Q: The target is the UPF0235 protein FP831_09825 from Chloroflexota, or possibly one domain of it: MRSDLDKAIIKIKLIPRSPRNEIVGAMADGTIKIKITAPPVDGQANQSVIKYLAETLKISYNNLEIISGKTSHNKLISISGIKQEAVNAFLQKHFSS

The starting binder is an antibody Fv with a heavy chain (HC) and a light chain (LC): VH: EVQLQQSGAELVRPGALVKLSCKASGFTFTDYQIHWVKQRPEQGLELIGWIDPSDGETIYDPKFQDKASITADTSSNTAYLQLSSLTSEDTAVYYCARDDLRYFDYWGQGTTLTVSS VL: DIKMTQSPSSMSASLGESVTITCKASRDIFNILSWYQQKPWKSPKTLIYYADSLYDGVPSRFSGSGSGQDYSLTISSLESDDTATYYCLQGLSDLATFGSGTKLELK

Computed backbone of the complex, before any changes:
Amino acid sequence: MRSDLDKAIIKIKLIPRSPRNEIVGAMADGTIKIKITAPPVDGQANQSVIKYLAETLKISYNNLEIISGKTSHNKLISISGIKQEAVNAFLQKHFSS
Amino acid sequence: EVQLQQSGAELVRPGALVKLSCKASGFTFTDYQIHWVKQRPEQGLELIGWIDPSDGETIYDPKFQDKASITADTSSNTAYLQLSSLTSEDTAVYYCARDDLRYFDYWGQGTTLTVSS
Amino acid sequence: DIKMTQSPSSMSASLGESVTITCKASRDIFNILSWYQQKPWKSPKTLIYYADSLYDGVPSRFSGSGSGQDYSLTISSLESDDTATYYCLQGLSDLATFGSGTKLELK
Repeated sequence: MRSDLDKAIIKIKLIPRSPRNEIVGAMADGTIKIKITAPPVDGQANQSVIKYLAETLKISYNNLEIISGKTSHNKLISISGIKQEAVNAFLQKHFSS
Repeated sequence: EVQLQQSGAELVRPGALVKLSCKASGFTFTDYQIHWVKQRPEQGLELIGWIDPSDGETIYDPKFQDKASITADTSSNTAYLQLSSLTSEDTAVYYCARDDLRYFDYWGQGTTLTVSS
Repeated sequence: DIKMTQSPSSMSASLGESVTITCKASRDIFNILSWYQQKPWKSPKTLIYYADSLYDGVPSRFSGSGSGQDYSLTISSLESDDTATYYCLQGLSDLATFGSGTKLELK
């Protein structure tokens, strides 16, 4: 049973039209740079980044929501049912290697 | 230490154009958005817009869309706010602020703009 | 667009009292709410971020609370230095929105 109080929020910088989906690093403010193969048309890049993050974090798509920046490369994504610390640790492993 | 140093006060005539500057130091300029905030005398704070210096993306409040132009020069770590077709409604203090994950952690000292005939 | 309704617009209180300022958002803003203090002729100072996190160097008598659409700033044990105007800011939307401000004066 997941806690309704567990919620993580991440800020991402989206890089569309890339050769592959990839978490490529973090900015000094903690923003996670993510390459996505989808074109930067409304909805396609957004759907692709949600799918990629859900698969990478091994959680249901229903737990992820773009809560800000739907038309911007700078987006906020909420992730339900997971603590911020757990998301931060998982993402650090992906780009520190 | 993080600093946002804004340009000096401006006194200009209606219809003119002015360019205000905000020079950043003490942090990686391209890692943070820079926001511009307007405050008319005895009034509240309102956001004009922001720039992401890493790729030049800008977002404006619709009521400033035809008034303001925000740019950044990464070689000088400076953000700019250009205001055109000035009227008395543009008389205000203008602040720049650094955005740290959706809140402002550092503010410039403000630039007073007076539009007077 | 996310509207922020801040209240009261002004208030007076005595030294040592506790006061509460509120902001209501027109939708859930996921605790992406910050508070600022502004003294006359000065730039704003950051007090609280993410609804309840105290900014570095801010005295602990300032506290933030709330969730969803409803947020509050509480100042306990008021000091004369607390005379200022206070603003909330929602940071959820692509373009942030300030509350209209609360002017606090000490009696």

Where do they meet?

A: Every structure and outcome here is a prediction, and none rests on measured binding. Numbering is sequential along each chain, and residues not assigned to HC or LC are the target's. The site includes strands carrying charged Lys11 and Lys13 and hydrophobic Ile9, Met27, Ile67 and Leu76, with loops at Ala28–Asp29 and Gly69–His73. HC faces the lysines and Ala28, while LC lies over Ile67 to Gly69.

Q: What happens with HC aspartate 100 to threonine, HC arginine 102 to tyrosine, LC phenylalanine 30 to tyrosine and LC isoleucine 32 to phenylalanine?

A: The variant ranks about level with the starting design, which remains the current lead. HC Tyr102 removes a positive charge near Lys11 but loses the hydrogen bond to Ser68. Both new LC rings rest against Ile9, and HC 100 still only grazes Asp29. Gains and losses may cancel.

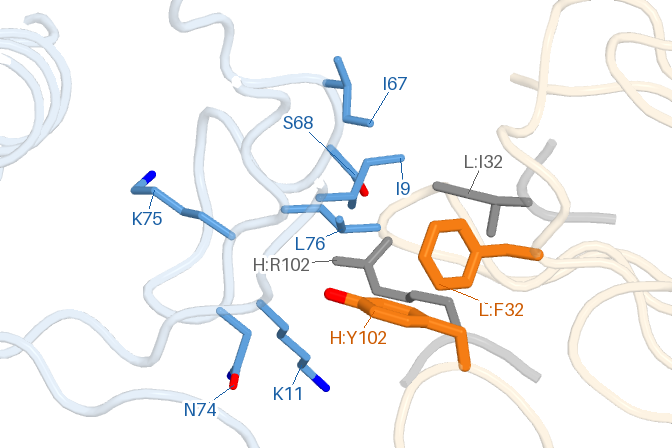
HC arginine 102 to tyrosine and LC isoleucine 32 to phenylalanine near Ile9, Lys11 and Leu76, with old side chains gray, new ones orange and target residues blue. Only one of the repeated predictions is pictured each time, with dashes for its possible hydrogen bonds; only those that persist from model to model count as bonds in the text.

Q: And HC tyrosine 32 to alanine with HC aspartate 100 to glutamate?

A: This is predicted to be severely damaging, and no reliable complex emerges. Alanine lacks the ring that covered Ala28 and Asp29, while glutamate could bring negative charge closer to Asp29. Either might be responsible.

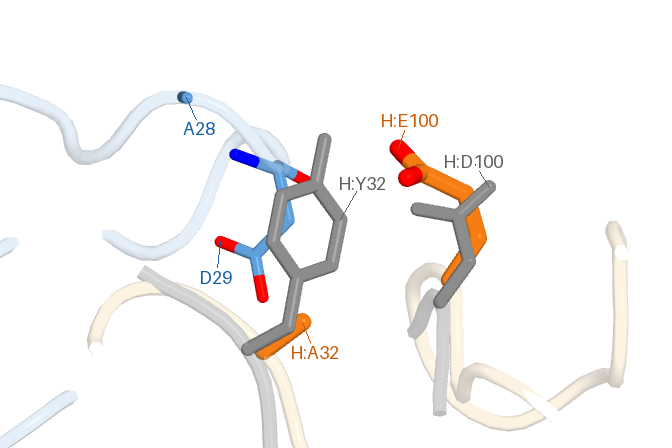
HC tyrosine 32 to alanine and HC aspartate 100 to glutamate beside Ala28 and Asp29.

Q: How about HC tyrosine 32 to asparagine, HC serine 54 to isoleucine, HC glutamate 57 to threonine and LC phenylalanine 30 to glutamine?

A: The variant underperforms in silico, with its placement uncertain. It gives up the rings against Ala28, Asp29 and Ile67, the hydroxyl bonded to Lys13, and the carboxylate bonded to Ser72 and Asn74. Their separate costs cannot be told apart.

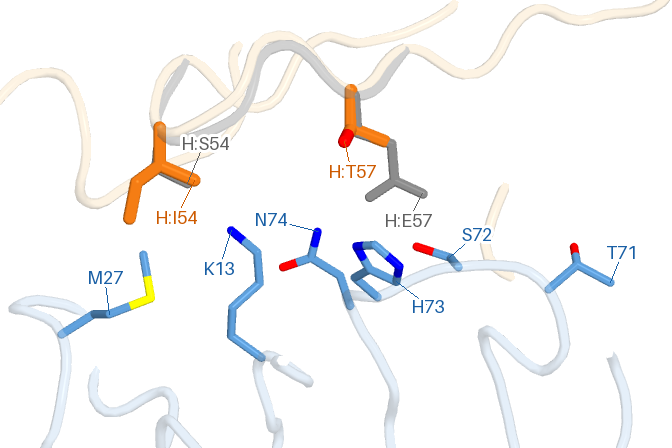
HC glutamate 57 to threonine and HC serine 54 to isoleucine near Lys13, Ser72 and Asn74, with the variant laid onto the earlier pose.

Q: What about HC arginine 102 to tyrosine with LC phenylalanine 30 to leucine?

A: By the model, this is far less likely to bind, and its position is unresolved. The arginine's bond to Ser68 and the ring against Ile67 are both removed. HC Tyr102 was tolerated earlier alongside aromatic LC 30 and 32, so those rings may have compensated for it.

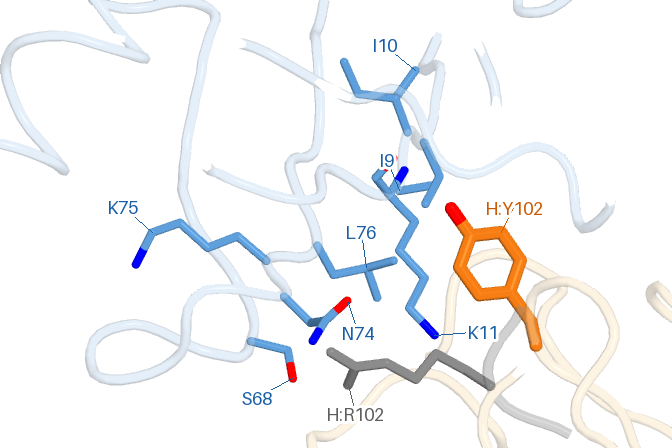
HC arginine 102 to tyrosine among Lys11, Ser68 and Leu76.

Q: Suppose HC aspartate 31 goes to asparagine and LC aspartate 94 to serine?

A: The pair ranks far worse, with no dependable binding mode. The aspartates hydrogen-bonded to the backbones of Ala28 and Gly69, respectively. Both replacements can also form hydrogen bonds, so the old contacts don't readily explain so large a drop.

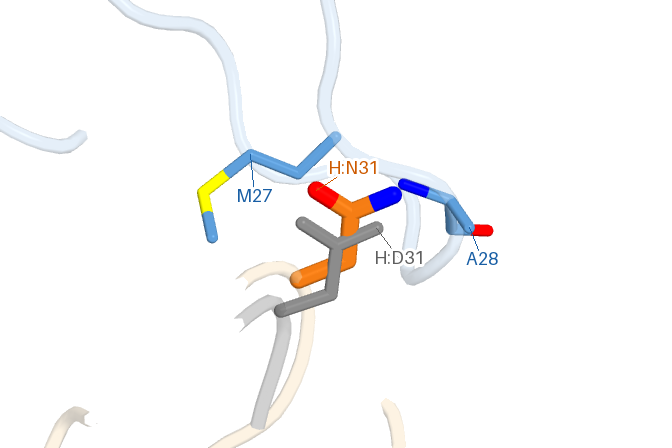
HC aspartate 31 to asparagine beside Met27 and Ala28.

Q: What comes of HC glutamine 33 to aspartate and LC phenylalanine 30 to lysine?

A: They are predicted to be tolerated, without displacing the current lead. The binder shifts: HC Asp33 bonds to Ser72 and Asn74, where glutamine made little contact, and LC Lys30 forms a salt bridge with Glu65 while still touching Ile67. HC Asp31 pairs with Lys33, but it and HC Tyr32 leave Ala28, apparently an even trade.

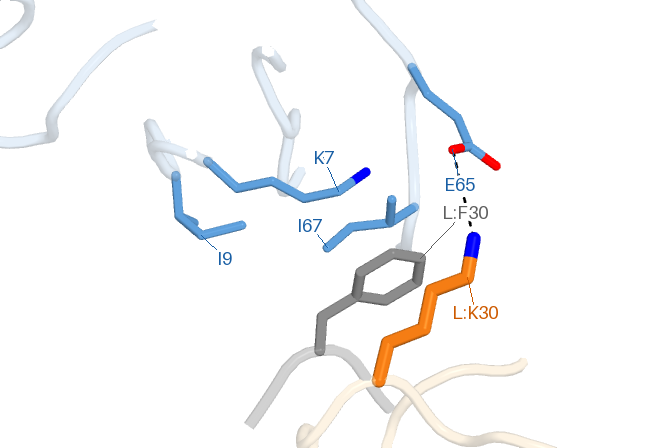
LC phenylalanine 30 to lysine near Glu65 and Ile67.

Q: And four HC substitutions: aspartate 31 to proline, aspartate 100 to threonine, leucine 101 to isoleucine and arginine 102 to asparagine?

A: This variant outperforms in silico and becomes the current lead. HC Ile101 adds Gly30 to leucine's contacts with Lys11 and Asp29. HC Asn102 hydrogen-bonds to Lys11, which arginine may have repelled, and HC Gln33 bonds there too. These gains may outweigh the lost bonds to Ala28 and Ser68 and HC Asp55's lost salt bridge to Lys13, though no substitution is isolated.

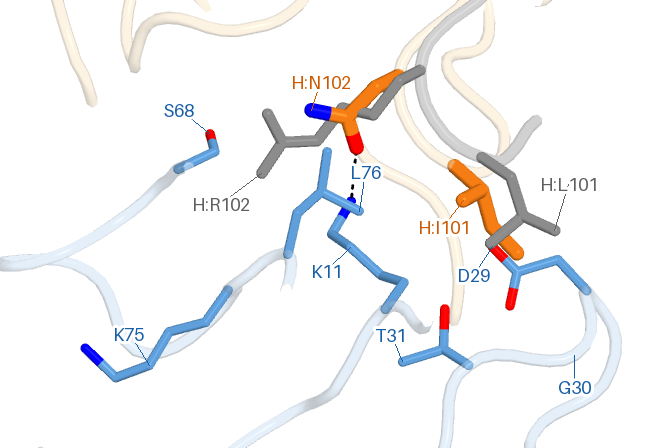
HC leucine 101 to isoleucine and HC arginine 102 to asparagine near Lys11, Asp29, Gly30 and Leu76.

Q: From there, what about HC glutamate 57 to asparagine, HC isoleucine 101 to valine, LC phenylalanine 30 to methionine and LC leucine 92 to histidine?

A: The result is far inferior by the score, and the binder docks differently. HC Val101 now meets Leu57 and Phe90, and LC Met30 makes a backbone bond with His94. HC 57 and LC 92, formerly against Ser72 and Ile67, find no lasting partners. Altering so many contacts probably undermines the original fit.

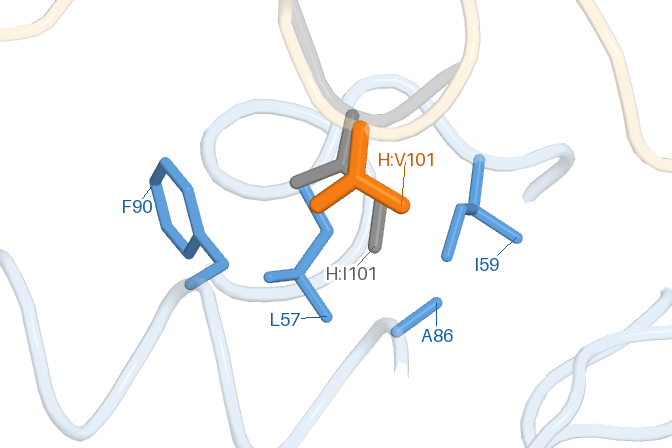
HC isoleucine 101 to valine near Leu57 and Phe90, with the old binder laid onto the new pose.

Q: How does HC glutamine 33 to aspartate fare with HC isoleucine 101 to tryptophan?

A: It ranks far worse, and the model cannot place it with confidence. Glutamine's bonds to Lys11 and Asn74 are given up, but HC Asp33 was tolerated in another setting. Suspicion therefore leans toward tryptophan, which may be too bulky between Lys11 and Gly30.

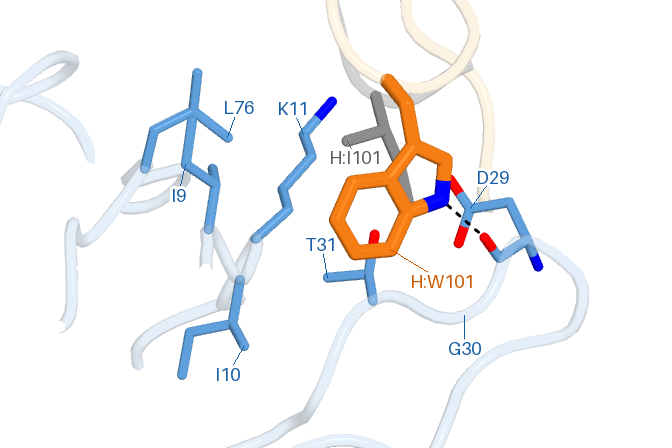
HC isoleucine 101 to tryptophan among Lys11, Asp29 and Gly30.

Q: What of HC proline 31 to glutamine with LC isoleucine 32 to phenylalanine?

A: The pair is predicted to be strongly advantageous and gives the new current lead. HC Gln31 restores the hydrogen bond to the Ala28 backbone that proline lacked. LC Phe32 spans Ile9 and Leu76, where isoleucine reached only Leu76, and HC Asp55 regains its salt bridge to Lys13. The broad ring suits that hydrophobic patch, but it also appeared in the level first variant, so context seems to matter.

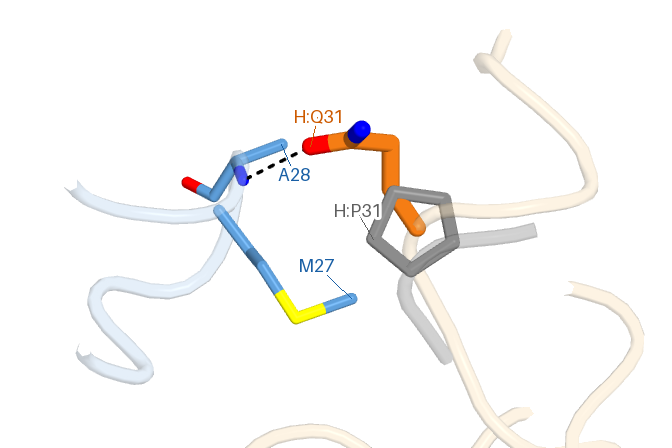
HC proline 31 to glutamine beside Met27 and Ala28.

Q: And HC serine 54 to tyrosine with HC aspartate 99 to methionine?

A: By the model, this is less likely to bind. HC Tyr54 leans on Lys33 instead of bonding to Lys13, and HC Met99 merely brushes Asp29, giving up the salt bridge to Lys11. Neighbours form new bonds to both lysines but lose others to Ser72, His73 and Asn74, apparently a net loss.

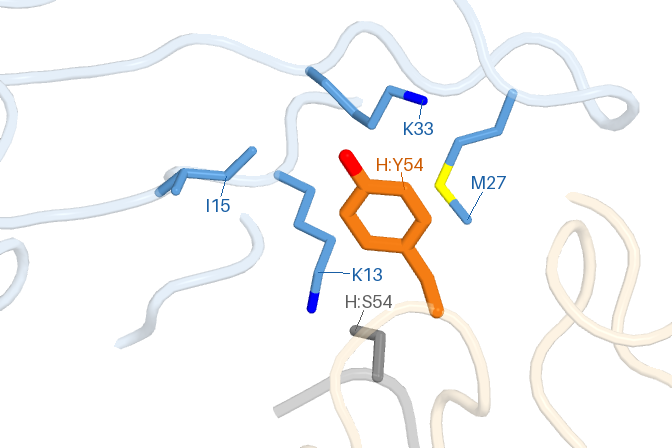
HC serine 54 to tyrosine near Lys13 and Lys33.

Q: What follows from HC tyrosine 32 to lysine, HC aspartate 52 to glutamine, HC isoleucine 101 to glutamine and LC phenylalanine 32 to valine?

A: The variant underperforms badly in silico, leaving no trustworthy arrangement. It removes a salt bridge to Lys13 and reduces the hydrophobic cover over Ala28, Lys11, Ile9 and Leu76. Adding a lysine near a lysine-rich surface may hurt too.

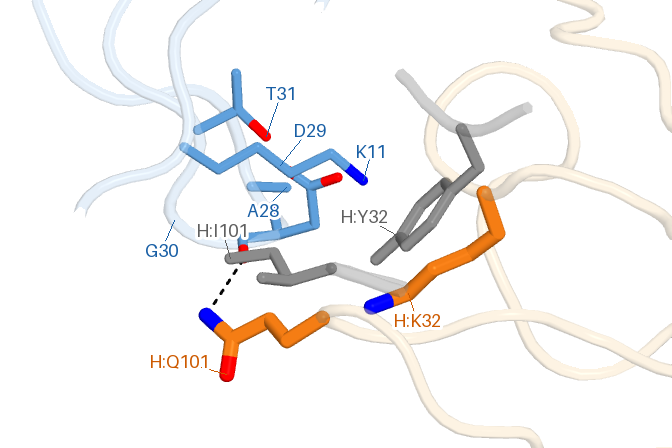
HC isoleucine 101 to glutamine and HC tyrosine 32 to lysine near Lys11, Ala28 and Asp29.

Q: How about HC aspartate 55 to glutamate and HC isoleucine 101 to methionine?

A: This is inferior by the score. HC Glu55 keeps the bond to His73 but loses the salt bridge to Lys13, suggesting that length matters as well as charge. HC Met101 retains isoleucine's neighbours and adds a backbone bond to Asp29, though its flexibility could carry a cost.

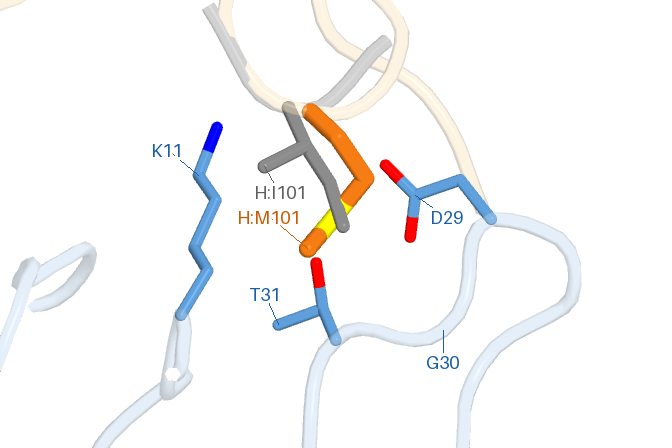
HC isoleucine 101 to methionine among Lys11, Asp29 and Gly30.

Q: And HC tyrosine 32 to glutamine with LC aspartate 94 to glutamine?

A: These are predicted to be damaging. HC Gln32 touches Asp29 but no longer Ala28, and LC Gln94 trades the Gly69 backbone bond for one to Thr71. HC Asp99 also ends up near the like-charged Asp29, a possible further penalty.

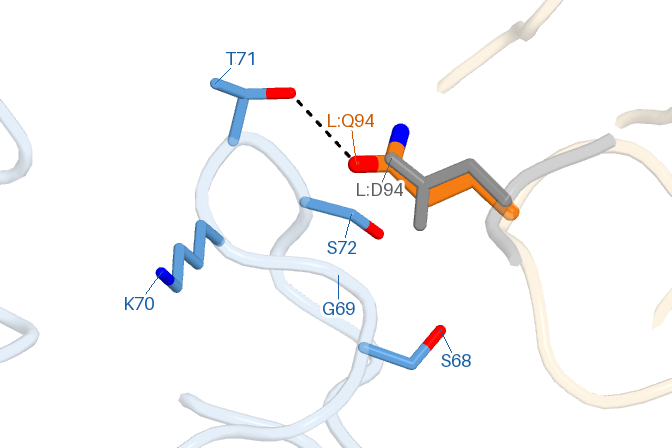
LC aspartate 94 to glutamine near Gly69, Thr71 and Ser72.

Q: What about HC glutamine 31 to aspartate and HC asparagine 102 to arginine?

A: The variant ranks better and becomes the current lead, with both starting residues restored. HC Asp31 keeps glutamine's contacts with Met27 and Ala28. HC Arg102 swaps the Lys11 bond for one to Ser68 and lies against Leu76, which may explain the gain. Lys11 bonds to HC Gln33 but loses its salt bridge with HC Asp99. Evidently, removing these two residues need not have caused the earlier improvement.

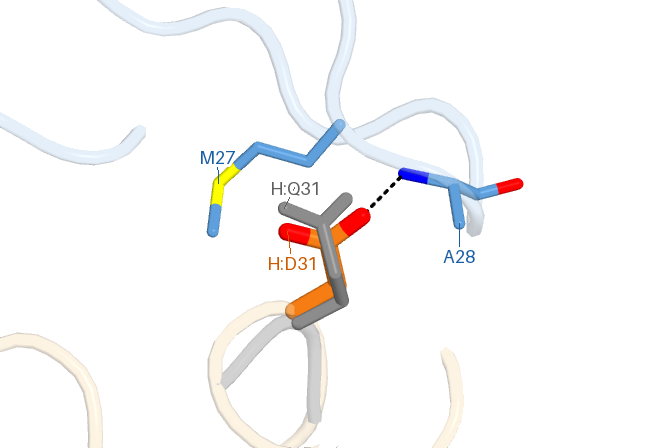
HC glutamine 31 to aspartate beside Met27 and Ala28.

Q: And HC tryptophan 50 to methionine with HC arginine 102 to histidine?

A: The model finds this less likely to bind. HC His102 touches Leu76 and bonds to Lys11 rather than Ser68. Tryptophan only skimmed Ser72 and Asn74, and methionine makes no consistent contact. HC Glu57 also loses its bond to Asn74, so the ring may have supported its neighbours.

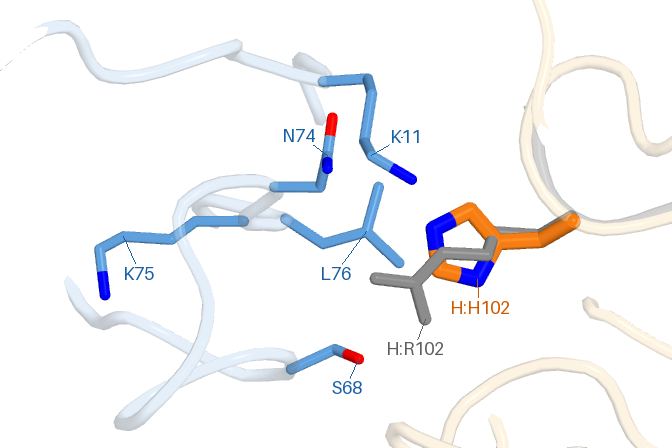
HC arginine 102 to histidine among Lys11, Ser68 and Leu76.

Q: Which design comes out best overall?

A: The one with HC Asp31 and HC Arg102 restored: VH: EVQLQQSGAELVRPGALVKLSCKASGFTFTDYQIHWVKQRPEQGLELIGWIDPSDGETIYDPKFQDKASITADTSSNTAYLQLSSLTSEDTAVYYCARDTIRYFDYWGQGTTLTVSS VL: DIKMTQSPSSMSASLGESVTITCKASRDIFNFLSWYQQKPWKSPKTLIYYADSLYDGVPSRFSGSGSGQDYSLTISSLESDDTATYYCLQGLSDLATFGSGTKLELK

It ranks far better than the start, with a confidently predicted interface. It differs only by HC aspartate 100 to threonine, HC leucine 101 to isoleucine and LC isoleucine 32 to phenylalanine.

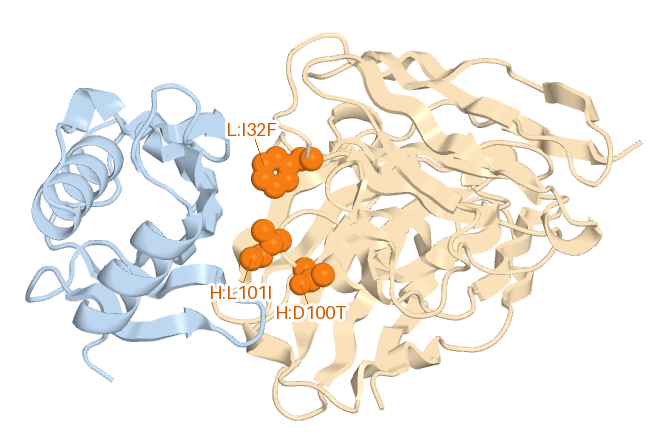
The final complex, with the target pale blue, the binder pale orange and side chains that differ from the start as orange spheres.

Q: So what does this target want from a binder?

A: The predictions favor hydrophobic cover bordered by well-placed polar groups. On LC, that means aromatic rings at 30 and 32 over Ile9, Ile67 and Leu76, leucine at 92 against Ile67, and aspartate at 94 for the Gly69 backbone.

On HC, they favor a hydrogen-bonding side chain at 31 and tyrosine at 32 beside Ala28, compact isoleucine at 101 between Lys11 and Gly30, and arginine at 102 reaching Ser68. Short polar side chains suit Lys13, namely HC Asp52, Ser54 and Asp55, while HC Glu57 holds Ser72 to Asn74.

They argue against replacing HC Tyr32 or LC Asp94, adding bulk at HC 54 or 101, and disturbing the acids around Lys13. Because substitutions always came in groups, each preference for a single position remains an inference.